# Residue replacements in a minibinder against a Paenibacillus DUF2642 protein

The target was a DUF2642 domain-containing protein from Paenibacillus.

Target sequence: MRSFLKPSRMTLMERLALHVKKDIALEAKDFSSEPGVLQKVGLHFIKVEEQYFIPGSLQEIVLLGTPPKHTGSNVVVRSTYRGNITGKILRTGTDFVELLIPTTEEDERDWVLIPYINVISIEKS

Starting minibinder sequence: NKSLDKLKDAFAKILEKIAGGKLTPEEIEDKKERIFDILDIFYEDIENGDIDEEDIEIYIDAIGLIINSDGKKPKEDKKEMYKELLKFIKAN

Computed backbone of the complex, before any changes:
Amino acid sequence: MRSFLKPSRMTLMERLALHVKKDIALEAKDFSSEPGVLQKVGLHFIKVEEQYFIPGSLQEIVLLGTPPKHTGSNVVVRSTYRGNITGKILRTGTDFVELLIPTTEEDERDWVLIPYINVISIEKS
Amino acid sequence: NKSLDKLKDAFAKILEKIAGGKLTPEEIEDKKERIFDILDIFYEDIENGDIDEEDIEIYIDAIGLIINSDGKKPKEDKKEMYKELLKFIKAN
Repeated sequence: MRSFLKPSRMTLMERLALHVKKDIALEAKDFSSEPGVLQKVGLHFIKVEEQYFIPGSLQEIVLLGTPPKHTGSNVVVRSTYRGNITGKILRTGTDFVELLIPTTEEDERDWVLIPYINVISIEKS
Repeated sequence: NKSLDKLKDAFAKILEKIAGGKLTPEEIEDKKERIFDILDIFYEDIENGDIDEEDIEIYIDAIGLIINSDGKKPKEDKKEMYKELLKFIKAN
């Protein structure tokens, strides 16, 4: 039985491992990366191009590529870093939420992973 | 999806074959559920046109980490896992 949260037992690192060889972008306080290829996912950090990052310390991770067409409920995610985020929920792992967030550009959505440390609440809208 | 259900059943059987007598039923059930989550993403990635045969190893490696996460190191059957994922890609 599945709630609107679409729970998964997967960790953020396990989810990222499935996006190896694909482009991502990273957002943190005072830092936004250029798109880069996710080269490797280790126990504690990821390699993007020639740099190493700790995903749990980031504000969000943008998965670049074709977002899933099949989506869940509309939700509002209250974040610590950019207020309320409205989008469609794809899954909640053990330590992250996965969202499709509409952009200002028609027919485009951002495919985003947000670590729970940056999430205050998730509400169905 | 009937095809994804058949894939999940195939991986449940592979897990039982690898883990039989080495892991408790509770450990087997937990690993099965986590493998199913990976197969859900595998299916999503195929539907999106994001993966092909060359990407299969990524999913096998992730499944292998789940199988070995308890440190008990059951012998993996990567060949059989590869065959099942490849069969699924060709059918879909």

All structures and changes in binding described here were computational predictions, not laboratory measurements.

## N48E + I58E

The first mutant replaced binder Asn48 in helix 2, which hydrogen-bonded to the backbone of target Thr66, and Ile58 in helix 3, which rested against target Leu18 and Lys21. It ranked about level with the starting design, which remained the running best. Glu48 lost the hydrogen bond, while Glu58 lay against target Val20 and formed a salt bridge with Lys21, so loss and gain may have cancelled.

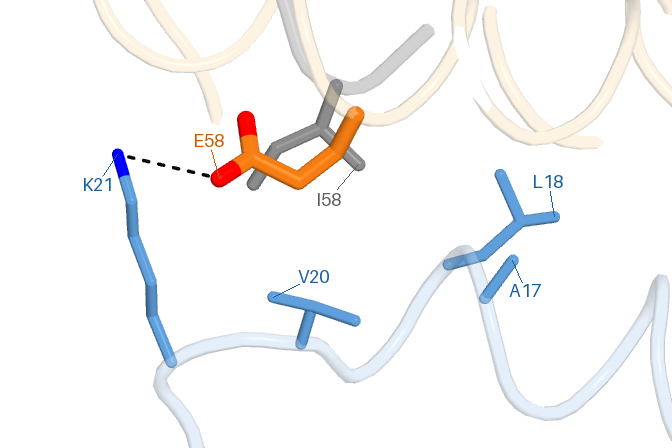
I58E beside target Leu18, Val20 and Lys21, with the old side chain gray, the new one orange and target residues blue. In every panel, a dashed line is a polar contact in that particular model; a bond that most other predictions lack is treated as absent in the text.

## E44V + D45F

In binder helix 2, Glu44 formed a salt bridge with target Arg91, and Asp45 grazed target Leu18 and Lys22. Replacing both was predicted to weaken binding greatly. The mutant could not be placed reliably on the target. Hydrophobic groups may suit these basic neighbors poorly, although neither replacement was tested alone.

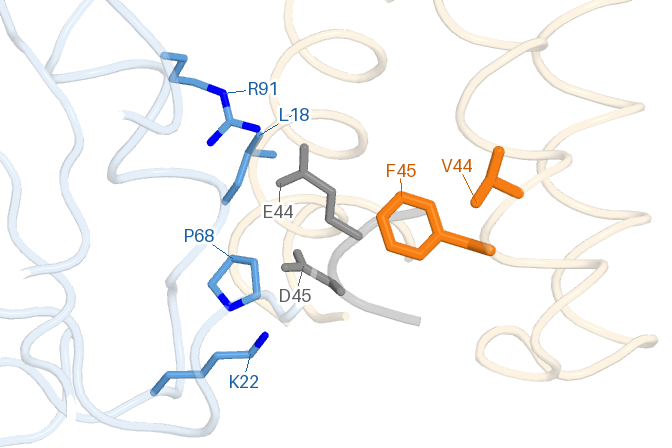
E44V + D45F overlaid on the earlier design's pose, near target Leu18, Lys22, Pro68 and Arg91.

## D45E + Y59A

Binder Asp45, at the edge of target Leu18 and Lys22, was lengthened, and Tyr59, which leaned on Leu18 from helix 3, was truncated. Predicted binding was essentially unchanged. Glu45 reached Lys22 to form a salt bridge, perhaps compensating for how little of Leu18 the small Ala59 could cover.

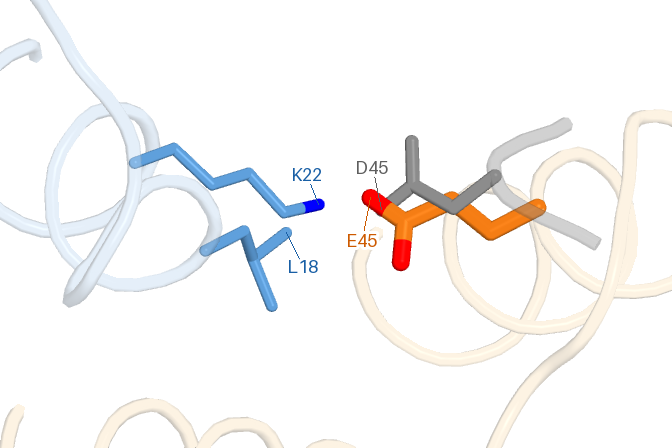
D45E with target Leu18 and Lys22.

## D50L

Asp50, in a binder loop, had only marginal contact with target Lys22, Thr66 and Trp111. Leucine there ranked neither better nor worse. It settled against Thr66, but this peripheral packing apparently added little.

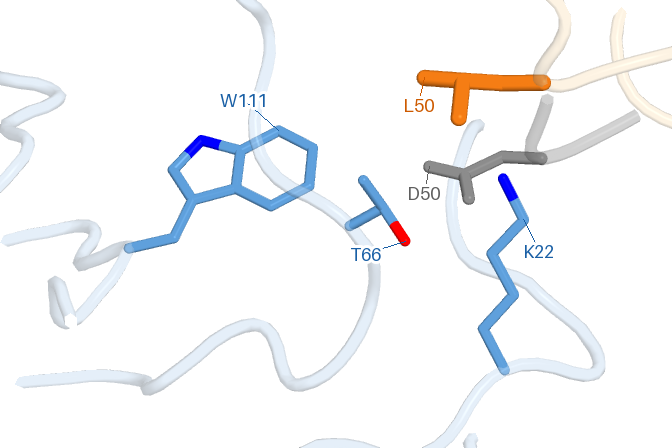
D50L near target Lys22, Thr66 and Trp111.

## R34Y + D37H

On binder helix 2, Arg34 lay along target Arg9 and paired with target Glu14, while Asp37 hydrogen-bonded to target Ser8 and the Arg9 backbone. The double replacement was computed to be highly unfavorable, and no dependable binding geometry emerged. The two rings probably could not reproduce this polar network, but their separate effects are unknown.

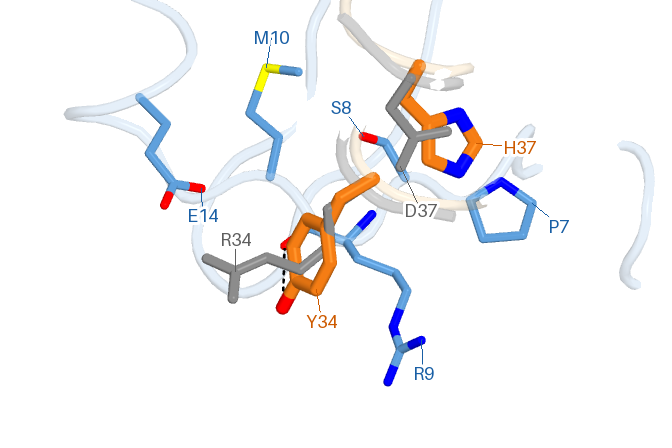
R34Y + D37H with target Ser8, Arg9, Met10 and Glu14.

## E33Y + I41L

Binder Glu33 formed a salt bridge with target Arg9, and Ile41, further along helix 2, nestled among target Met10, Arg15, Leu18 and Arg91. This mutant ranked about the same as the running best. Tyr33 still lay against Arg9 without the charge pair, and Leu41 kept Met10 and Leu18, suggesting that a similar aliphatic side chain preserved the essential packing.

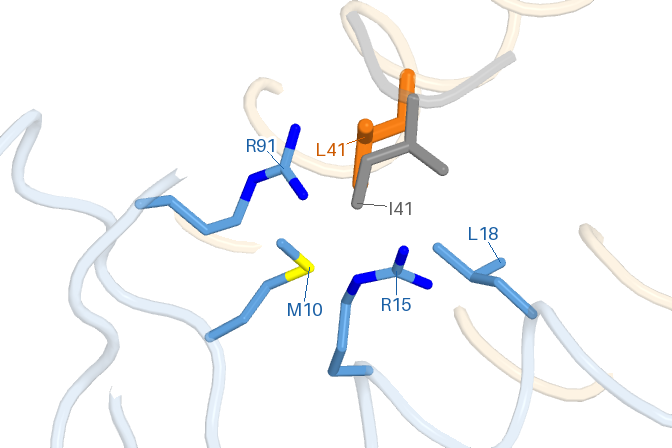
I41L among target Met10, Arg15, Leu18 and Arg91.

## D37L + I41T

Leucine replaced binder Asp37, the hydrogen-bonding partner of target Ser8 and Arg9, and threonine replaced binder Ile41 beside target Met10 and Leu18. Predicted binding was weaker, and the binder's position was uncertain. A leucine side chain cannot accept hydrogen bonds, and threonine offers less nonpolar surface than isoleucine, so either could have been responsible.

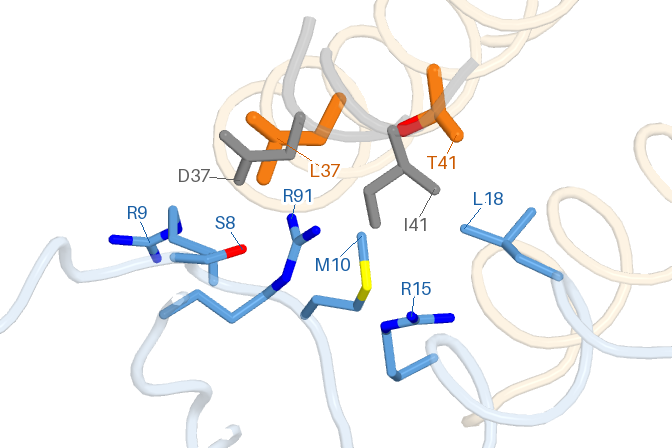
D37L + I41T with target Ser8, Arg9, Met10 and Leu18.

## I41Y + I58V

Two binder isoleucines that shared target Leu18 were changed, Ile41 to a larger residue and Ile58 to a smaller one. The mutant ranked worse and gave no trustworthy model of the complex. Tyrosine may have fitted the site poorly, though a cost from valine could not be excluded.

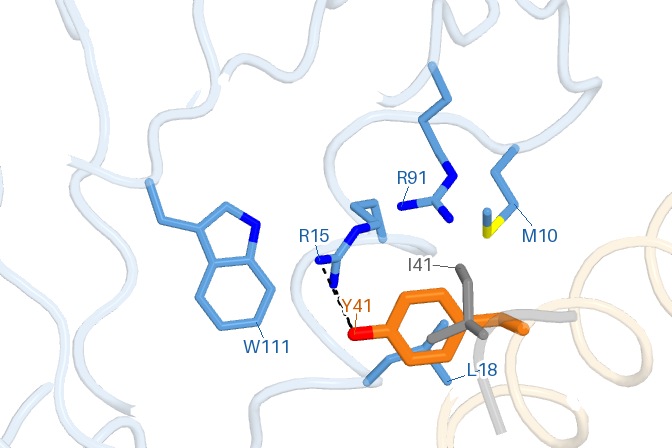
I41Y near target Met10, Arg15, Leu18, Arg91 and Trp111.

## D55N

Asp55, in binder helix 3, made no consistent contact with the target. Converting it to its neutral amide was predicted to boost binding greatly, and this mutant became the running best. Asn55 only brushed target Lys22, and binder Arg34 lost its salt bridge to target Glu14, so the contacts do not explain the gain. One possibility is reduced repulsion among the binder's many acidic residues.

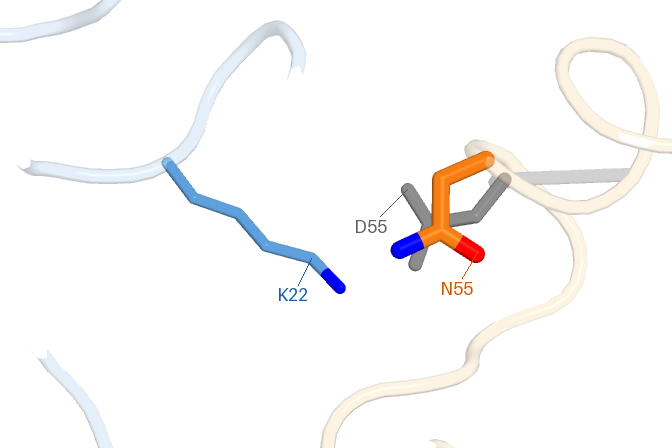
D55N beside target Lys22.

## N48H + A62V

With D55N carried forward, binder Asn48 touched target Thr66 and hydrogen-bonded to its backbone, while Ala62 in helix 3 just reached target Leu18. Enlarging both was predicted to diminish binding sharply. Yet His48 spread over target Thr66, Pro67 and Pro68, bonding to the Pro67 backbone, and Val62 met Leu18. These added contacts leave the loss unexplained.

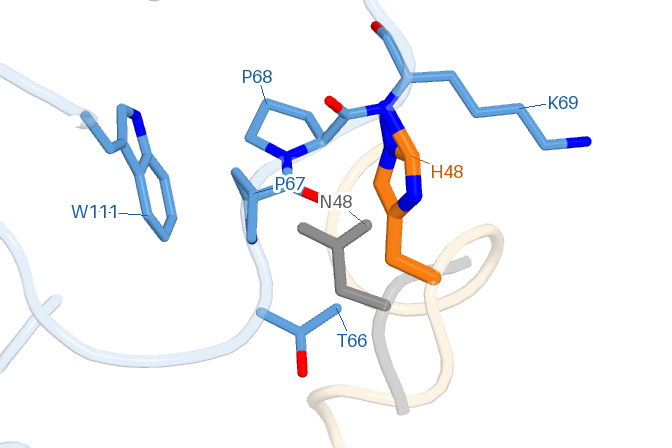
N48H alongside target Thr66, Pro67, Pro68 and Lys69.

## I66V

Binder Ile66, in helix 3, had no regular partner on the target. Shortening it to valine was computed to be neutral. Val66 likewise stayed clear of the target, which probably explains why one carbon fewer mattered so little.

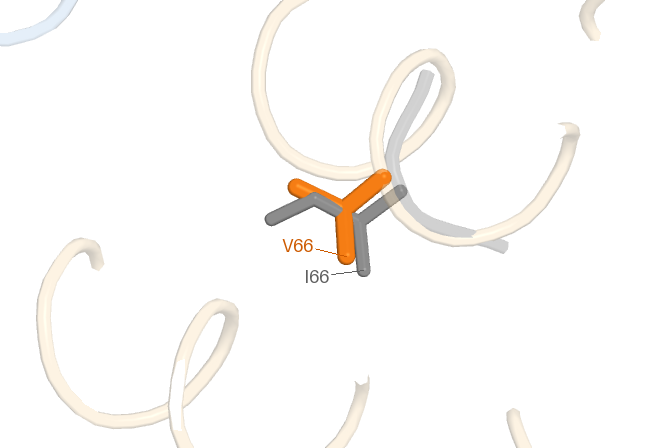
I66V, with no target residue close enough to be drawn.

## I41T

Threonine was next introduced alone at binder Ile41, which still contacted target Met10, Arg15, Leu18 and Arg91. The mutant ranked far worse than the running best and had no well-defined placement. A smaller, polar side chain probably could not supply the hydrophobic packing that Met10 and Leu18 favored.

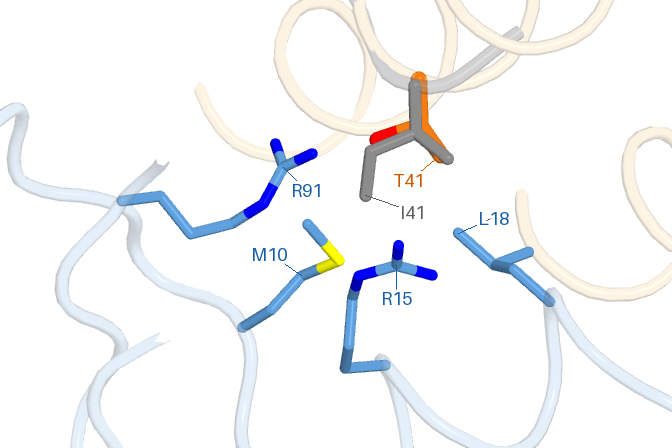
I41T among target Met10, Arg15, Leu18 and Arg91.

## D37M + I58F

This mutant replaced binder Asp37, bonded to target Ser8 and the Arg9 backbone, and binder Ile58, which now rested on target Leu18 and Val20. Predicted binding was much weaker, with an arrangement too uncertain to interpret. Loss of the aspartate's hydrogen bonds would fit all three mutants at position 37, but each carried a second replacement, here a bulky phenylalanine.

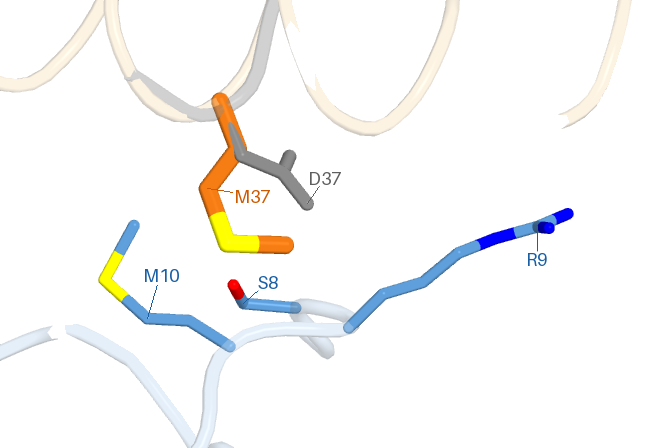
D37M overlaid on the earlier design's pose, with target Ser8, Arg9 and Met10.

## D45N + E57D

In the running best, binder Asp45 formed a salt bridge with target Lys22, whereas Glu57 in helix 3 had no persistent target contact. Replacing both was predicted to strengthen binding, and the pair joined D55N in the new running best. Asn45 merely skimmed Lys22 and Asp57 stayed off the interface, but binder Glu44 gained packing against target Pro68, and binder Asn48 a hydrogen bond to the backbone of target Pro67. Helix 2 may have seated better against that loop, though neither replacement can be credited alone.

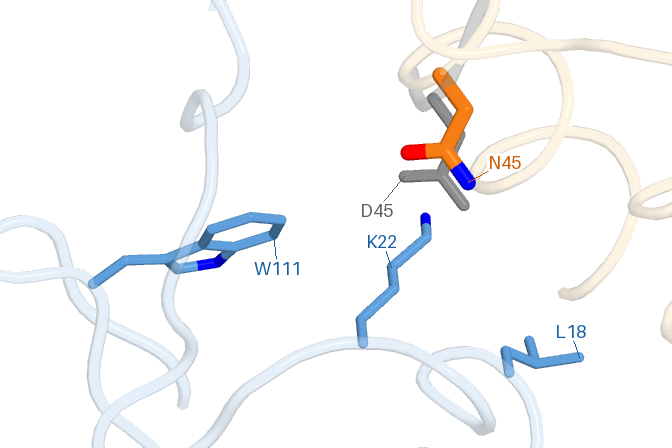
D45N near target Leu18, Lys22 and Trp111.

## I41Y

Binder Ile41, still surrounded by target Met10, Arg15, Leu18 and Arg91, was changed to tyrosine without an accompanying replacement. This was computed to be strongly unfavorable. Tyr41 lost Met10 while keeping the other partners, and packing also disappeared between binder Asp37 and target Ser8 and between binder Glu44 and target Pro68. The large ring may have displaced helix 2, loosening contacts on both sides.

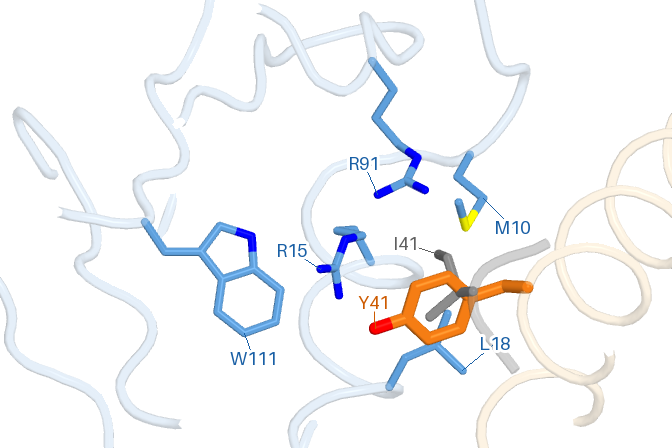
I41Y with target Met10, Arg15, Leu18, Arg91 and Trp111.

## D50E + L65F

Binder loop residue Asp50 lightly touched target Lys22, and Leu65 in helix 3 had no stable target contact. The mutant ranked worse, and the running best was retained. Glu50 formed a salt bridge with Lys22 and hydrogen bonds with both Lys22 and target Thr66, while Phe65 found no lasting partner. The contacts do not account for the decline, although phenylalanine might have disturbed the binder's own packing.

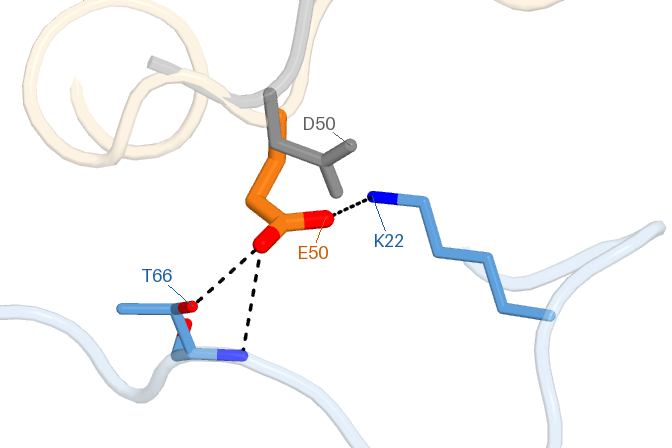
D50E with target Lys22 and Thr66.

## The final design and the target's preferences

The best design overall was D45N + D55N + E57D, which ranked far better than the start and had a confidently predicted interface.

Final minibinder sequence: NKSLDKLKDAFAKILEKIAGGKLTPEEIEDKKERIFDILDIFYENIENGDIDEENIDIYIDAIGLIINSDGKKPKEDKKEMYKELLKFIKAN

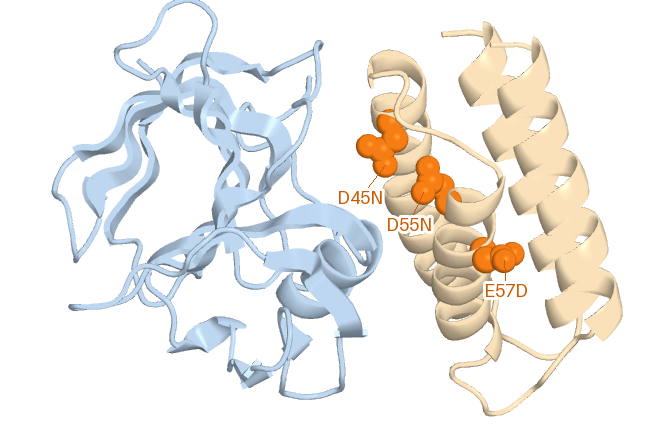
The whole final complex, with the target pale blue, the binder pale orange and side chains that differ from the start as orange spheres.

The predictions favored an interface carried by binder helix 2 and centered on a medium-sized aliphatic residue at position 41, against target Met10 and Leu18. Isoleucine served, and leucine was tolerated in a double mutant. Binder Ile38, Ile58 and Tyr59 added nonpolar cover for Leu18, although mutants containing Glu58 or Ala59 held their rank.

Around this center, the favored design kept polar partners for the target's loops and basic residues. Binder Asp37 hydrogen-bonded to target Ser8 and the Arg9 backbone, with binder Asp30, Glu33 and Arg34 also engaging Arg9. Binder Glu44 paired with target Arg91, and binder Asn48 bonded to the backbone of target Thr66 and Pro67. Near target Lys22, the predictions preferred neutral asparagine to aspartate at binder position 55 and, together with E57D, at position 45.

The predictions argued most directly against threonine or tyrosine at binder position 41. On the evidence of double mutants only, they also disfavored losing Asp37, making positions 44 and 45 hydrophobic, and the pairs N48H + A62V and D50E + L65F. Those last two pairs showed that extra contacts did not by themselves bring stronger predicted binding.